Reading a minibinder interface on 3-oxoacyl-[acyl-carrier-protein] reductase

The target, 3-oxoacyl-[acyl-carrier-protein] reductase: MAAGRVRRLAAQLEARPVAGELAPLAGKVAIVTGASSGVGAALSRRLAERGCSVVVNFSKSADDAAKVAEGCAASGAQVLLCQADVATDAGCEKLVAETVKRFGRVDFLVNNAGTTKFVHHGDLEGLNSADFRRIYDLNAIGAFNMIRLCAPHMRKAGGGRVVNVSSVAGAYHTVGSSVAYLMSKAALNALTAVMAKVLGPEIVVNAVCPGFIEGRWLREGMGPDLYDYVKDRLETSIPMKAVATPDKVAATILMLLEASETQITGQCIVCDGGMGLMRGPS

The starting binder, 63 residues long: MKKRSVEEISDYELYKIMNLLTEFDKSNDFDDEEEKYNEKRHKKIIKDIKEGNFNKLIKNFFG

Co-folded model of the target and the binder:
Amino acid sequence: MAAGRVRRLAAQLEARPVAGELAPLAGKVAIVTGASSGVGAALSRRLAERGCSVVVNFSKSADDAAKVAEGCAASGAQVLLCQADVATDAGCEKLVAETVKRFGRVDFLVNNAGTTKFVHHGDLEGLNSADFRRIYDLNAIGAFNMIRLCAPHMRKAGGGRVVNVSSVAGAYHTVGSSVAYLMSKAALNALTAVMAKVLGPEIVVNAVCPGFIEGRWLREGMGPDLYDYVKDRLETSIPMKAVATPDKVAATILMLLEASETQITGQCIVCDGGMGLMRGPS
Amino acid sequence: MKKRSVEEISDYELYKIMNLLTEFDKSNDFDDEEEKYNEKRHKKIIKDIKEGNFNKLIKNFFG
Repeated sequence: MAAGRVRRLAAQLEARPVAGELAPLAGKVAIVTGASSGVGAALSRRLAERGCSVVVNFSKSADDAAKVAEGCAASGAQVLLCQADVATDAGCEKLVAETVKRFGRVDFLVNNAGTTKFVHHGDLEGLNSADFRRIYDLNAIGAFNMIRLCAPHMRKAGGGRVVNVSSVAGAYHTVGSSVAYLMSKAALNALTAVMAKVLGPEIVVNAVCPGFIEGRWLREGMGPDLYDYVKDRLETSIPMKAVATPDKVAATILMLLEASETQITGQCIVCDGGMGLMRGPS
Repeated sequence: MKKRSVEEISDYELYKIMNLLTEFDKSNDFDDEEEKYNEKRHKKIIKDIKEGNFNKLIKNFFG
């Protein structure tokens, strides 16, 4: 009597896969903007490996985006390769419309597309109003438009999750490639908070704020000796004892997309390995 | 070889310089003229790093 019940329960537990082991995101659809390289590419691959259908968005980098899409398909995932400039209303409309036409749903949105202009912060003449508008159009307005257009489909699908790829430049306000860039990432952080407030509980909205992310070209560009010295030095001083890679940032984004029973929304999460805590003379 | 030694700046200052290299967006699909500008600036930052101009980069970029 009691032994038979225990034996039947044990068989049922052994017959079921452990939750999330095989394809935890099967049936889900993710849009990744700016997915042809770096964090967007790494995230697209991780999503595909978990059974998610992935929309690989790009604007001009078609060959790189096609390689990302091929890698996702090799994992067995359904993939849509979609050219769209998400700095424009028309581009955002095209991207969402093609996603819905192909998959009928949207579950995840990752706003990763971005641009900058490299201008010293003190060079006030190096930035004009058109520079600010161009960078803002992609880094902030594009993210808003993608959220706005995805939100009805996310609600229809039973909820959704958004991660905005921001920067420590948006969190610390005195670093980054230009004043225009840091302002655009600060605006993206403000957008994250407001969208989380008004779209909850069905839609969760967070941001990640990476710092230095190791690129595969940097060692060649700087030369191996200087690069290895700099990397070793930073890995000694960074609290996490590692420089970030695109894949490590993608892992953090994926955690936020998969987290189903948390109280985390509206957060701008610094992912610099704790380096921002080491500010000051040393 | 003339250089500003990397040992003369703080770890956080070095991290800020390396973060600039992250922000060079090789997937910048926007305007070809702006991509060429950013590529030129990126090459100049790499050159300053190789020549040891770290204090110059910190002062000029971040103040």

The binder's first helix lies along the target's Phe212, Leu234 and Ser177, its following loop passes Lys60, and its other helices meet Phe118 and His120. All structures and binding outcomes here are computed, not measured.

Each round changes the template, the best design so far. Substituted residues belong to the binder, and the partners they touch belong to the target.

Q: Ser10 only brushes Arg233, while Asn19 rests on Gly211 and hydrogen-bonds to the Phe212 backbone. What do Ser10Lys and Asn19Gln do?

A: The variant is a far poorer predicted binder and cannot be placed with confidence. Lysine might repel Arg233, or glutamine might be too long for its space.

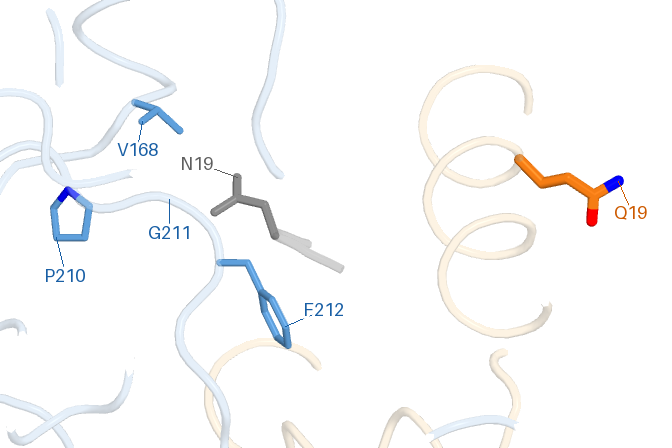
Asn19Gln near Gly211 and Phe212, overlaid on the template's pose, with the old side chain gray, the new one orange and target residues blue. Throughout, dashed lines are the polar contacts of just the one model drawn; the discussion ignores those that don't recur across predictions.

Q: Tyr15 nestles among Phe212, Leu234, Ile238 and Met275, hydrogen-bonding to the Phe212 backbone. Phe61 touches Val119, His120 and Ser177. How do Tyr15Pro and Phe61His fare?

A: They are predicted to be very damaging. Pro15 retains only Leu234 and Met275, and His61 only His120. Both lose packing, and proline may also distort the helix.

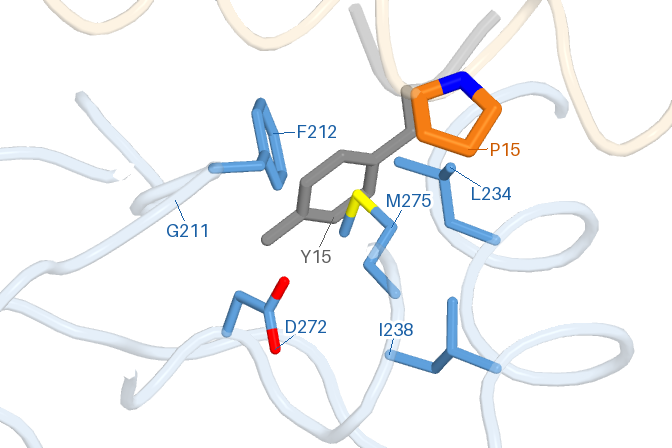
Tyr15Pro among Phe212, Leu234, Ile238 and Met275.

Q: Asp11 forms a salt bridge with Arg233, and Tyr15 occupies the pocket just described. What follows from Asp11Glu with Tyr15Glu?

A: A far poorer predicted binder results, with no reliable pose. Asp11Glu preserves charge, so the likelier cause is placing an acid in Tyr15's largely nonpolar pocket.

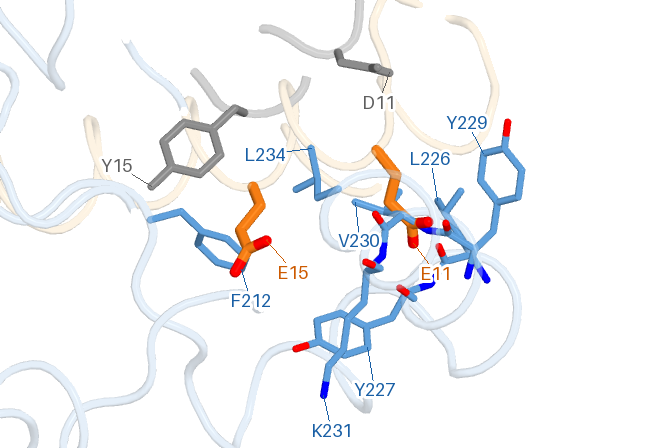
Tyr15Glu and Asp11Glu overlaid on the template's pose, with Phe212, Val230 and Leu234.

Q: Glu7 leans on Tyr229. Glu34 pairs with Arg134 but also lies near Asp131. What about Glu7Val and Glu34Lys?

A: The pair is predicted to be severely damaging, and the pose becomes uncertain. Reversing the charge beside Arg134 could be responsible, though valine may contribute.

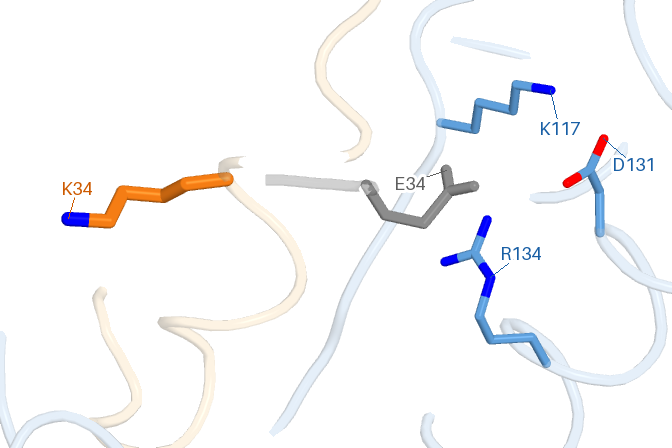
Glu34Lys overlaid on the template's pose near Lys117, Asp131 and Arg134.

Q: Asp11 has its salt bridge to Arg233, and Phe61 lies against Val119, His120 and Ser177. What happens with Asp11Pro and Phe61Tyr?

A: This is a better predicted binder and becomes the template. Pro11 loses the bridge but still meets Ser237, while Tyr61 keeps His120 and Ser177. Proline often suits the start of a helix, as here, but neither substitution can be credited alone.

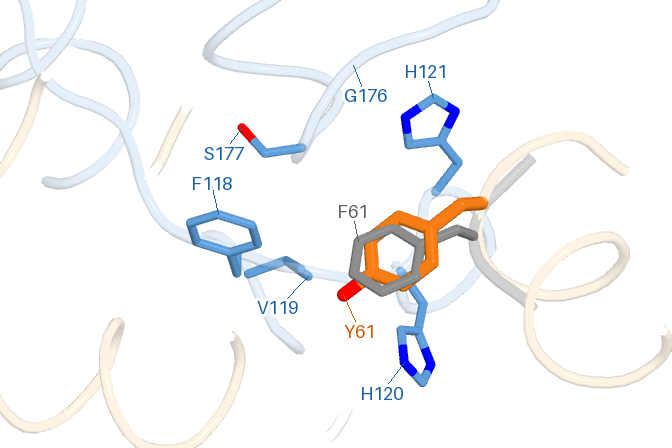
Phe61Tyr beside Val119, His120, His121 and Ser177.

Q: Leu20 touches Gly176, and Phe24 sits against Phe118. Where do Leu20Lys and Phe24Tyr lead?

A: They yield a much poorer predicted binder. Lys20 hydrogen-bonds to the Ser177 backbone and Tyr24 stays on Phe118. Burying extra polar groups may cost more than the new bond repays.

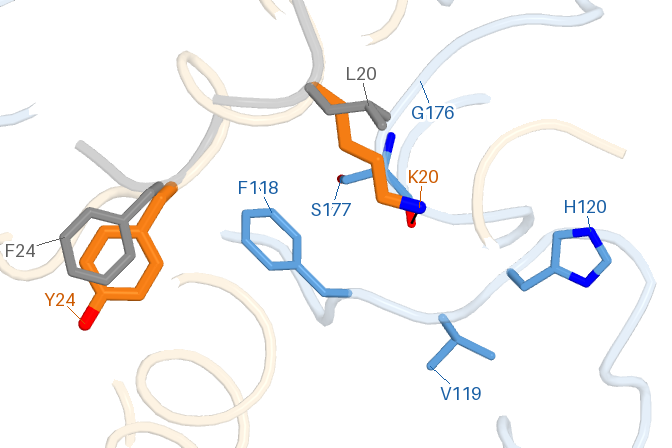
Leu20Lys and Phe24Tyr near Phe118, Gly176 and Ser177.

Q: In the binder's loop, Asp29 hydrogen-bonds to the target backbone from Ser59 to Ser61, while Asp31 grazes Lys60. What is the effect of Asp29Ser and Asp31Tyr?

A: The effect is predicted to be strongly damaging. Tyr31 finds Asp85, Thr115 and Leu138, but Ser29 makes almost no contact. The lost aspartate bonds probably outweigh the added packing.

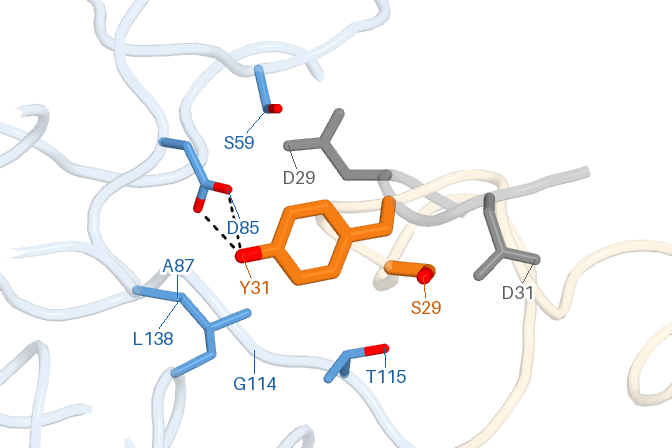
Asp29Ser and Asp31Tyr near Ser59, Asp85, Thr115 and Leu138, with the old binder overlaid on the new pose.

Q: Asn19 contacts Gly211 and Phe212, and Lys26 sits loosely near Gly114 and Tyr181. How do Asn19Ser and Lys26Gln compare?

A: They are predicted to be advantageous, and both enter the template. Ser19 preserves the asparagine's contacts, while Gln26 meets Ile213 and hydrogen-bonds to the Val39 backbone. Trading a poorly paired charge for a neutral hydrogen-bonding group may help, as may the smaller serine.

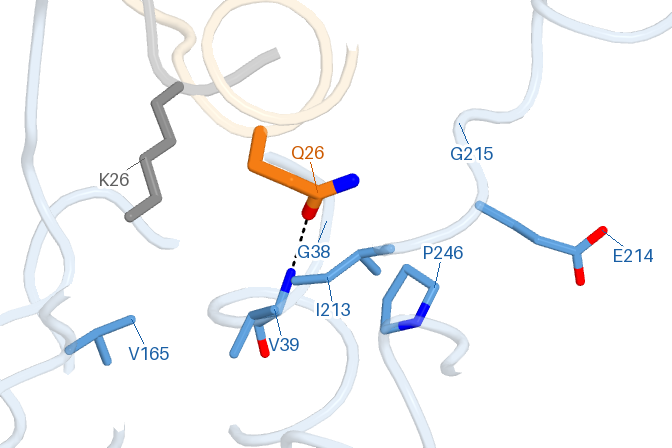
Lys26Gln near Gly38, Val39 and Ile213.

Q: Tyr15 still fills its pocket, and Arg41 lies on Phe118, hydrogen-bonding to its backbone. What comes of Tyr15Pro with Arg41Tyr?

A: The design is a far poorer predicted binder. Pro15 again reaches only Leu234 and Met275, and Tyr41 touches Phe118 without the bond. The recurring loss suggests that the pocket needs tyrosine's bulk.

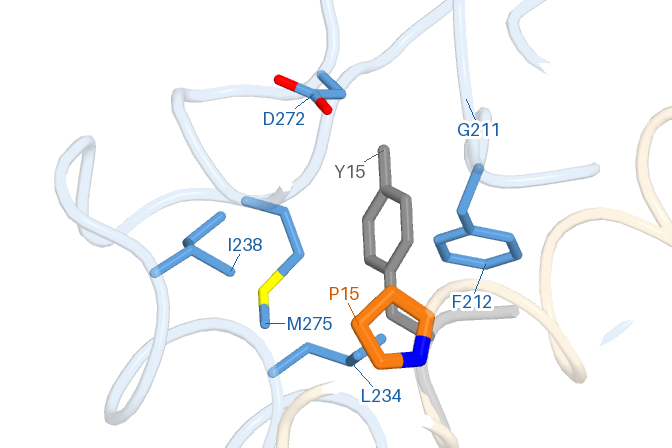
Tyr15Pro with Gly211, Phe212, Leu234 and Met275.

Q: Leu20 contacts Gly176, and Arg41 both touches and bonds to Phe118. What do Leu20Ile and Arg41Phe bring?

A: They give a better predicted binder, which takes over as template. Ile20 spans Phe118, Val175, Gly176 and Ser177, and Phe41 rests on Phe118 with no hydrogen bond. Fuller nonpolar coverage of Phe118 is a plausible reason, though the separate contributions are unknown.

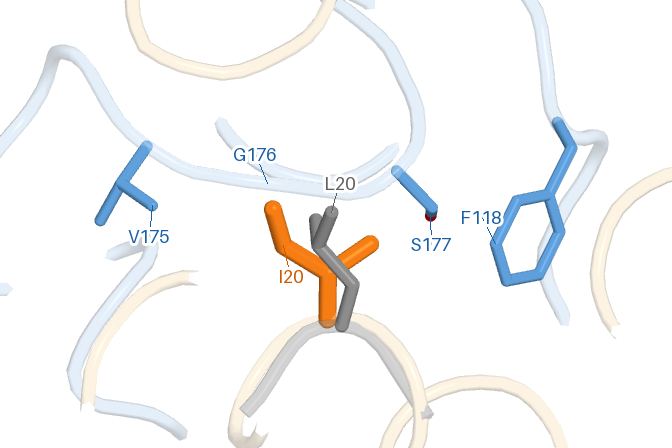
Leu20Ile beside Phe118, Val175, Gly176 and Ser177.

Q: Val6 lies on Tyr229. Asp29 now forms salt bridges with the target's Lys60 and Arg134, close to Asp85. How do Val6Lys and Asp29Gln perform?

A: Together they are predicted to be highly damaging. Lys6 has no lasting contact, and Gln29 bonds to Asp85, Gly114 and Thr115 but forms no salt bridge. As with Ser29, losing the negative charge may matter.

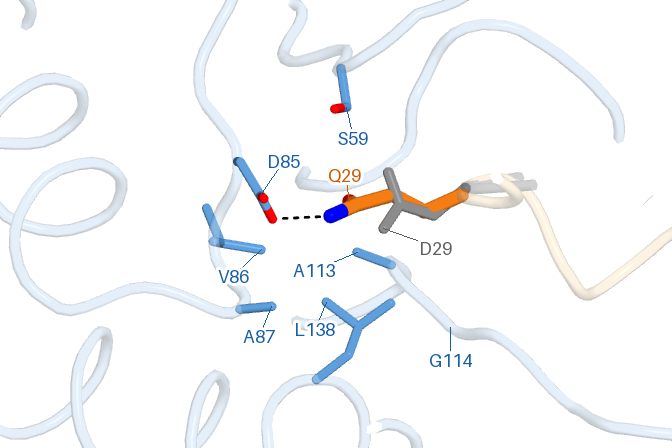
Asp29Gln near Ser59, Asp85, Gly114 and Leu138.

Q: Pro11 touches Arg233 and Ser237, while Asn28 hydrogen-bonds to the backbones of Gly34, Asn112 and Gly114. What changes with Pro11Gln and Asn28Tyr?

A: The result is a much poorer predicted binder. Gln11 retains only Ser237, and Tyr28 merely skims the asparagine's partners. A bulky ring probably cannot fit this backbone-lined niche.

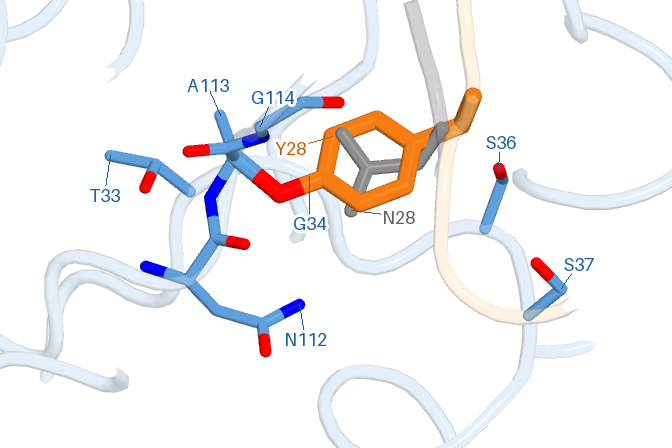
Asn28Tyr beside Gly34, Asn112 and Gly114.

Q: Phe24 and Ile45 both press against Phe118. What happens on making Phe24Leu and Ile45Met?

A: These substitutions are predicted to be very damaging. Both new residues still touch Phe118, so their contacts do not explain the drop. Elsewhere, the binder's Gln26 and Asn28 lose hydrogen bonds, perhaps reflecting a shifted fit.

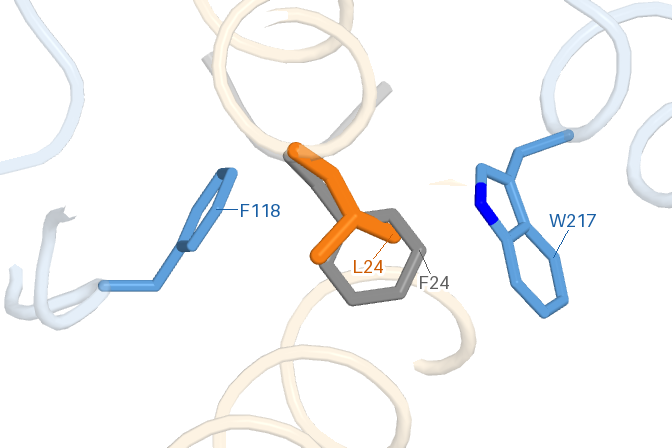
Phe24Leu near Phe118 and Trp217.

Q: Leu14 meets Val230 and Leu234. Glu23 touches Gly176 and Tyr181 and bonds to both the side chain and backbone of Ser177. What about Leu14Phe with Glu23Ser?

A: This variant is a far poorer predicted binder. Phe14 keeps its partners, but Ser23 loses Gly176 and the Ser177 backbone bond, and the binder's Tyr15 loses its bond to Phe212. Serine may be too short, or phenylalanine may displace the helix.

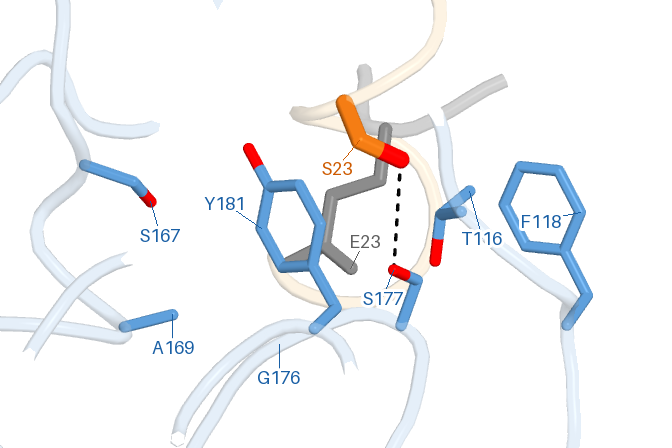
Glu23Ser near Thr116, Gly176, Ser177 and Tyr181.

Q: Tyr12 covers Met275, Gly276 and Arg279, while Tyr61 contacts Phe118, His120 and Ser177. How do Tyr12Leu and Tyr61Asn turn out?

A: They are predicted to be strongly damaging. Leu12 holds only Met275, and Asn61 bonds to His120 but leaves Phe118 and Ser177. The smaller side chains seem to cover too little surface.

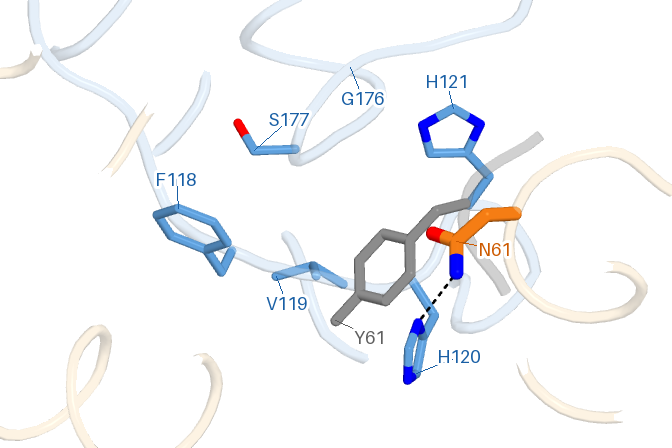
Tyr61Asn near Phe118, His120, His121 and Ser177.

Q: Leu14 rests on Val230 and Leu234. The binder's Asn60 touches His120 and shares a backbone hydrogen bond with His121. What do Leu14Tyr and Asn60Asp do?

A: They make a poorer predicted binder. Tyr14 loses Leu234, and Asp60 loses the His121 bond. Taken with Phe14, this hints that a ring fits less well than leucine, although neither ring is tested alone.

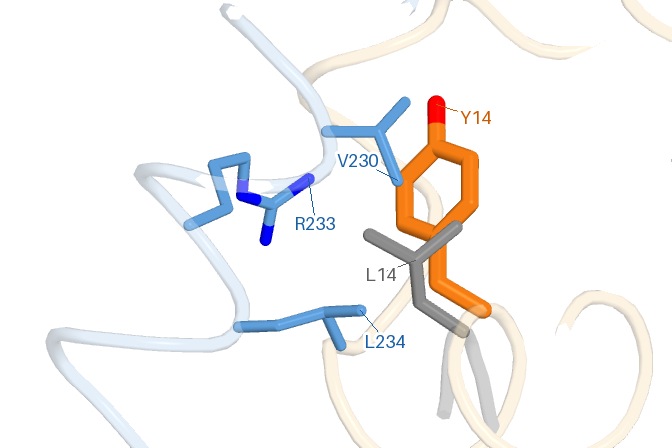
Leu14Tyr beside Val230, Arg233 and Leu234.

Q: Phe41 lies on Phe118, and Tyr61 spans Phe118, His120 and Ser177. What is the outcome of Phe41Tyr and Tyr61Leu?

A: The combination is predicted to be severely damaging. Tyr41 adds a hydrogen bond to His120, but Leu61 scarcely reaches the target. Like histidine and asparagine, leucine appears unable to replace a six-membered ring here.

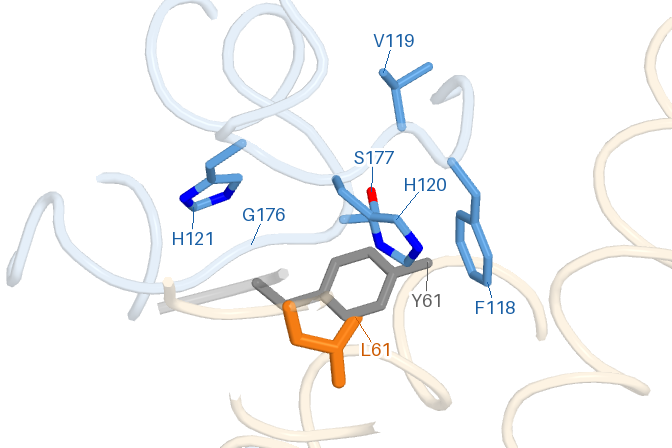
Tyr61Leu near Phe118, His120, His121 and Ser177.

The best design overall is the template from round ten, carrying Asp11Pro, Asn19Ser, Leu20Ile, Lys26Gln, Arg41Phe and Phe61Tyr. It is a far better predicted binder than the start, with a confidently modelled interface.

Its sequence: MKKRSVEEISPYELYKIMSILTEFDQSNDFDDEEEKYNEKFHKKIIKDIKEGNFNKLIKNYFG

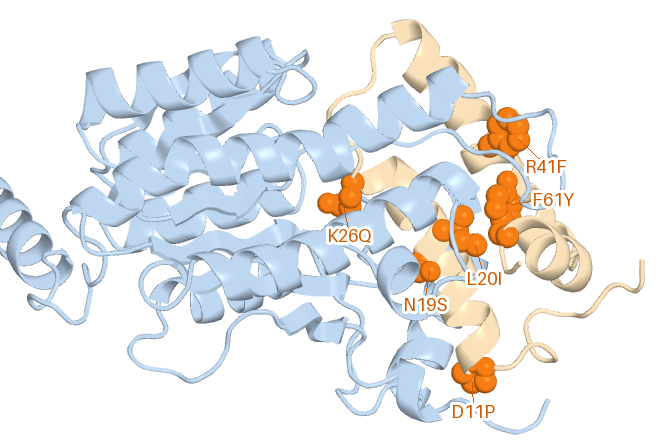
The final complex, with the target pale blue, the binder pale orange and side chains that differ from the start as orange spheres.

Since substitutions come in pairs, the preferences of single positions are inferences. The predictions favor tyrosine at binder position 15 for the pocket around the target's Phe212 and Leu234, supported by Tyr12 and Leu14. Around the target's Phe118, they favor nonpolar side chains, namely Ile20, Phe24, Phe41 and Ile45, with Tyr61 reaching across to His120. Proline suits the helix start at position 11, and a small residue suits position 19.

The favored polar anchors are the binder's Glu23 at Ser177, Gln26 and Asn28 against target backbone, and Asp29 and Glu34 facing the basic patch of Lys60 and Arg134. The predictions argue against proline or an acid at 15, lysine at 20, rings at 14 or 28, smaller side chains at 61, and giving up the negative charge at 29 or 34.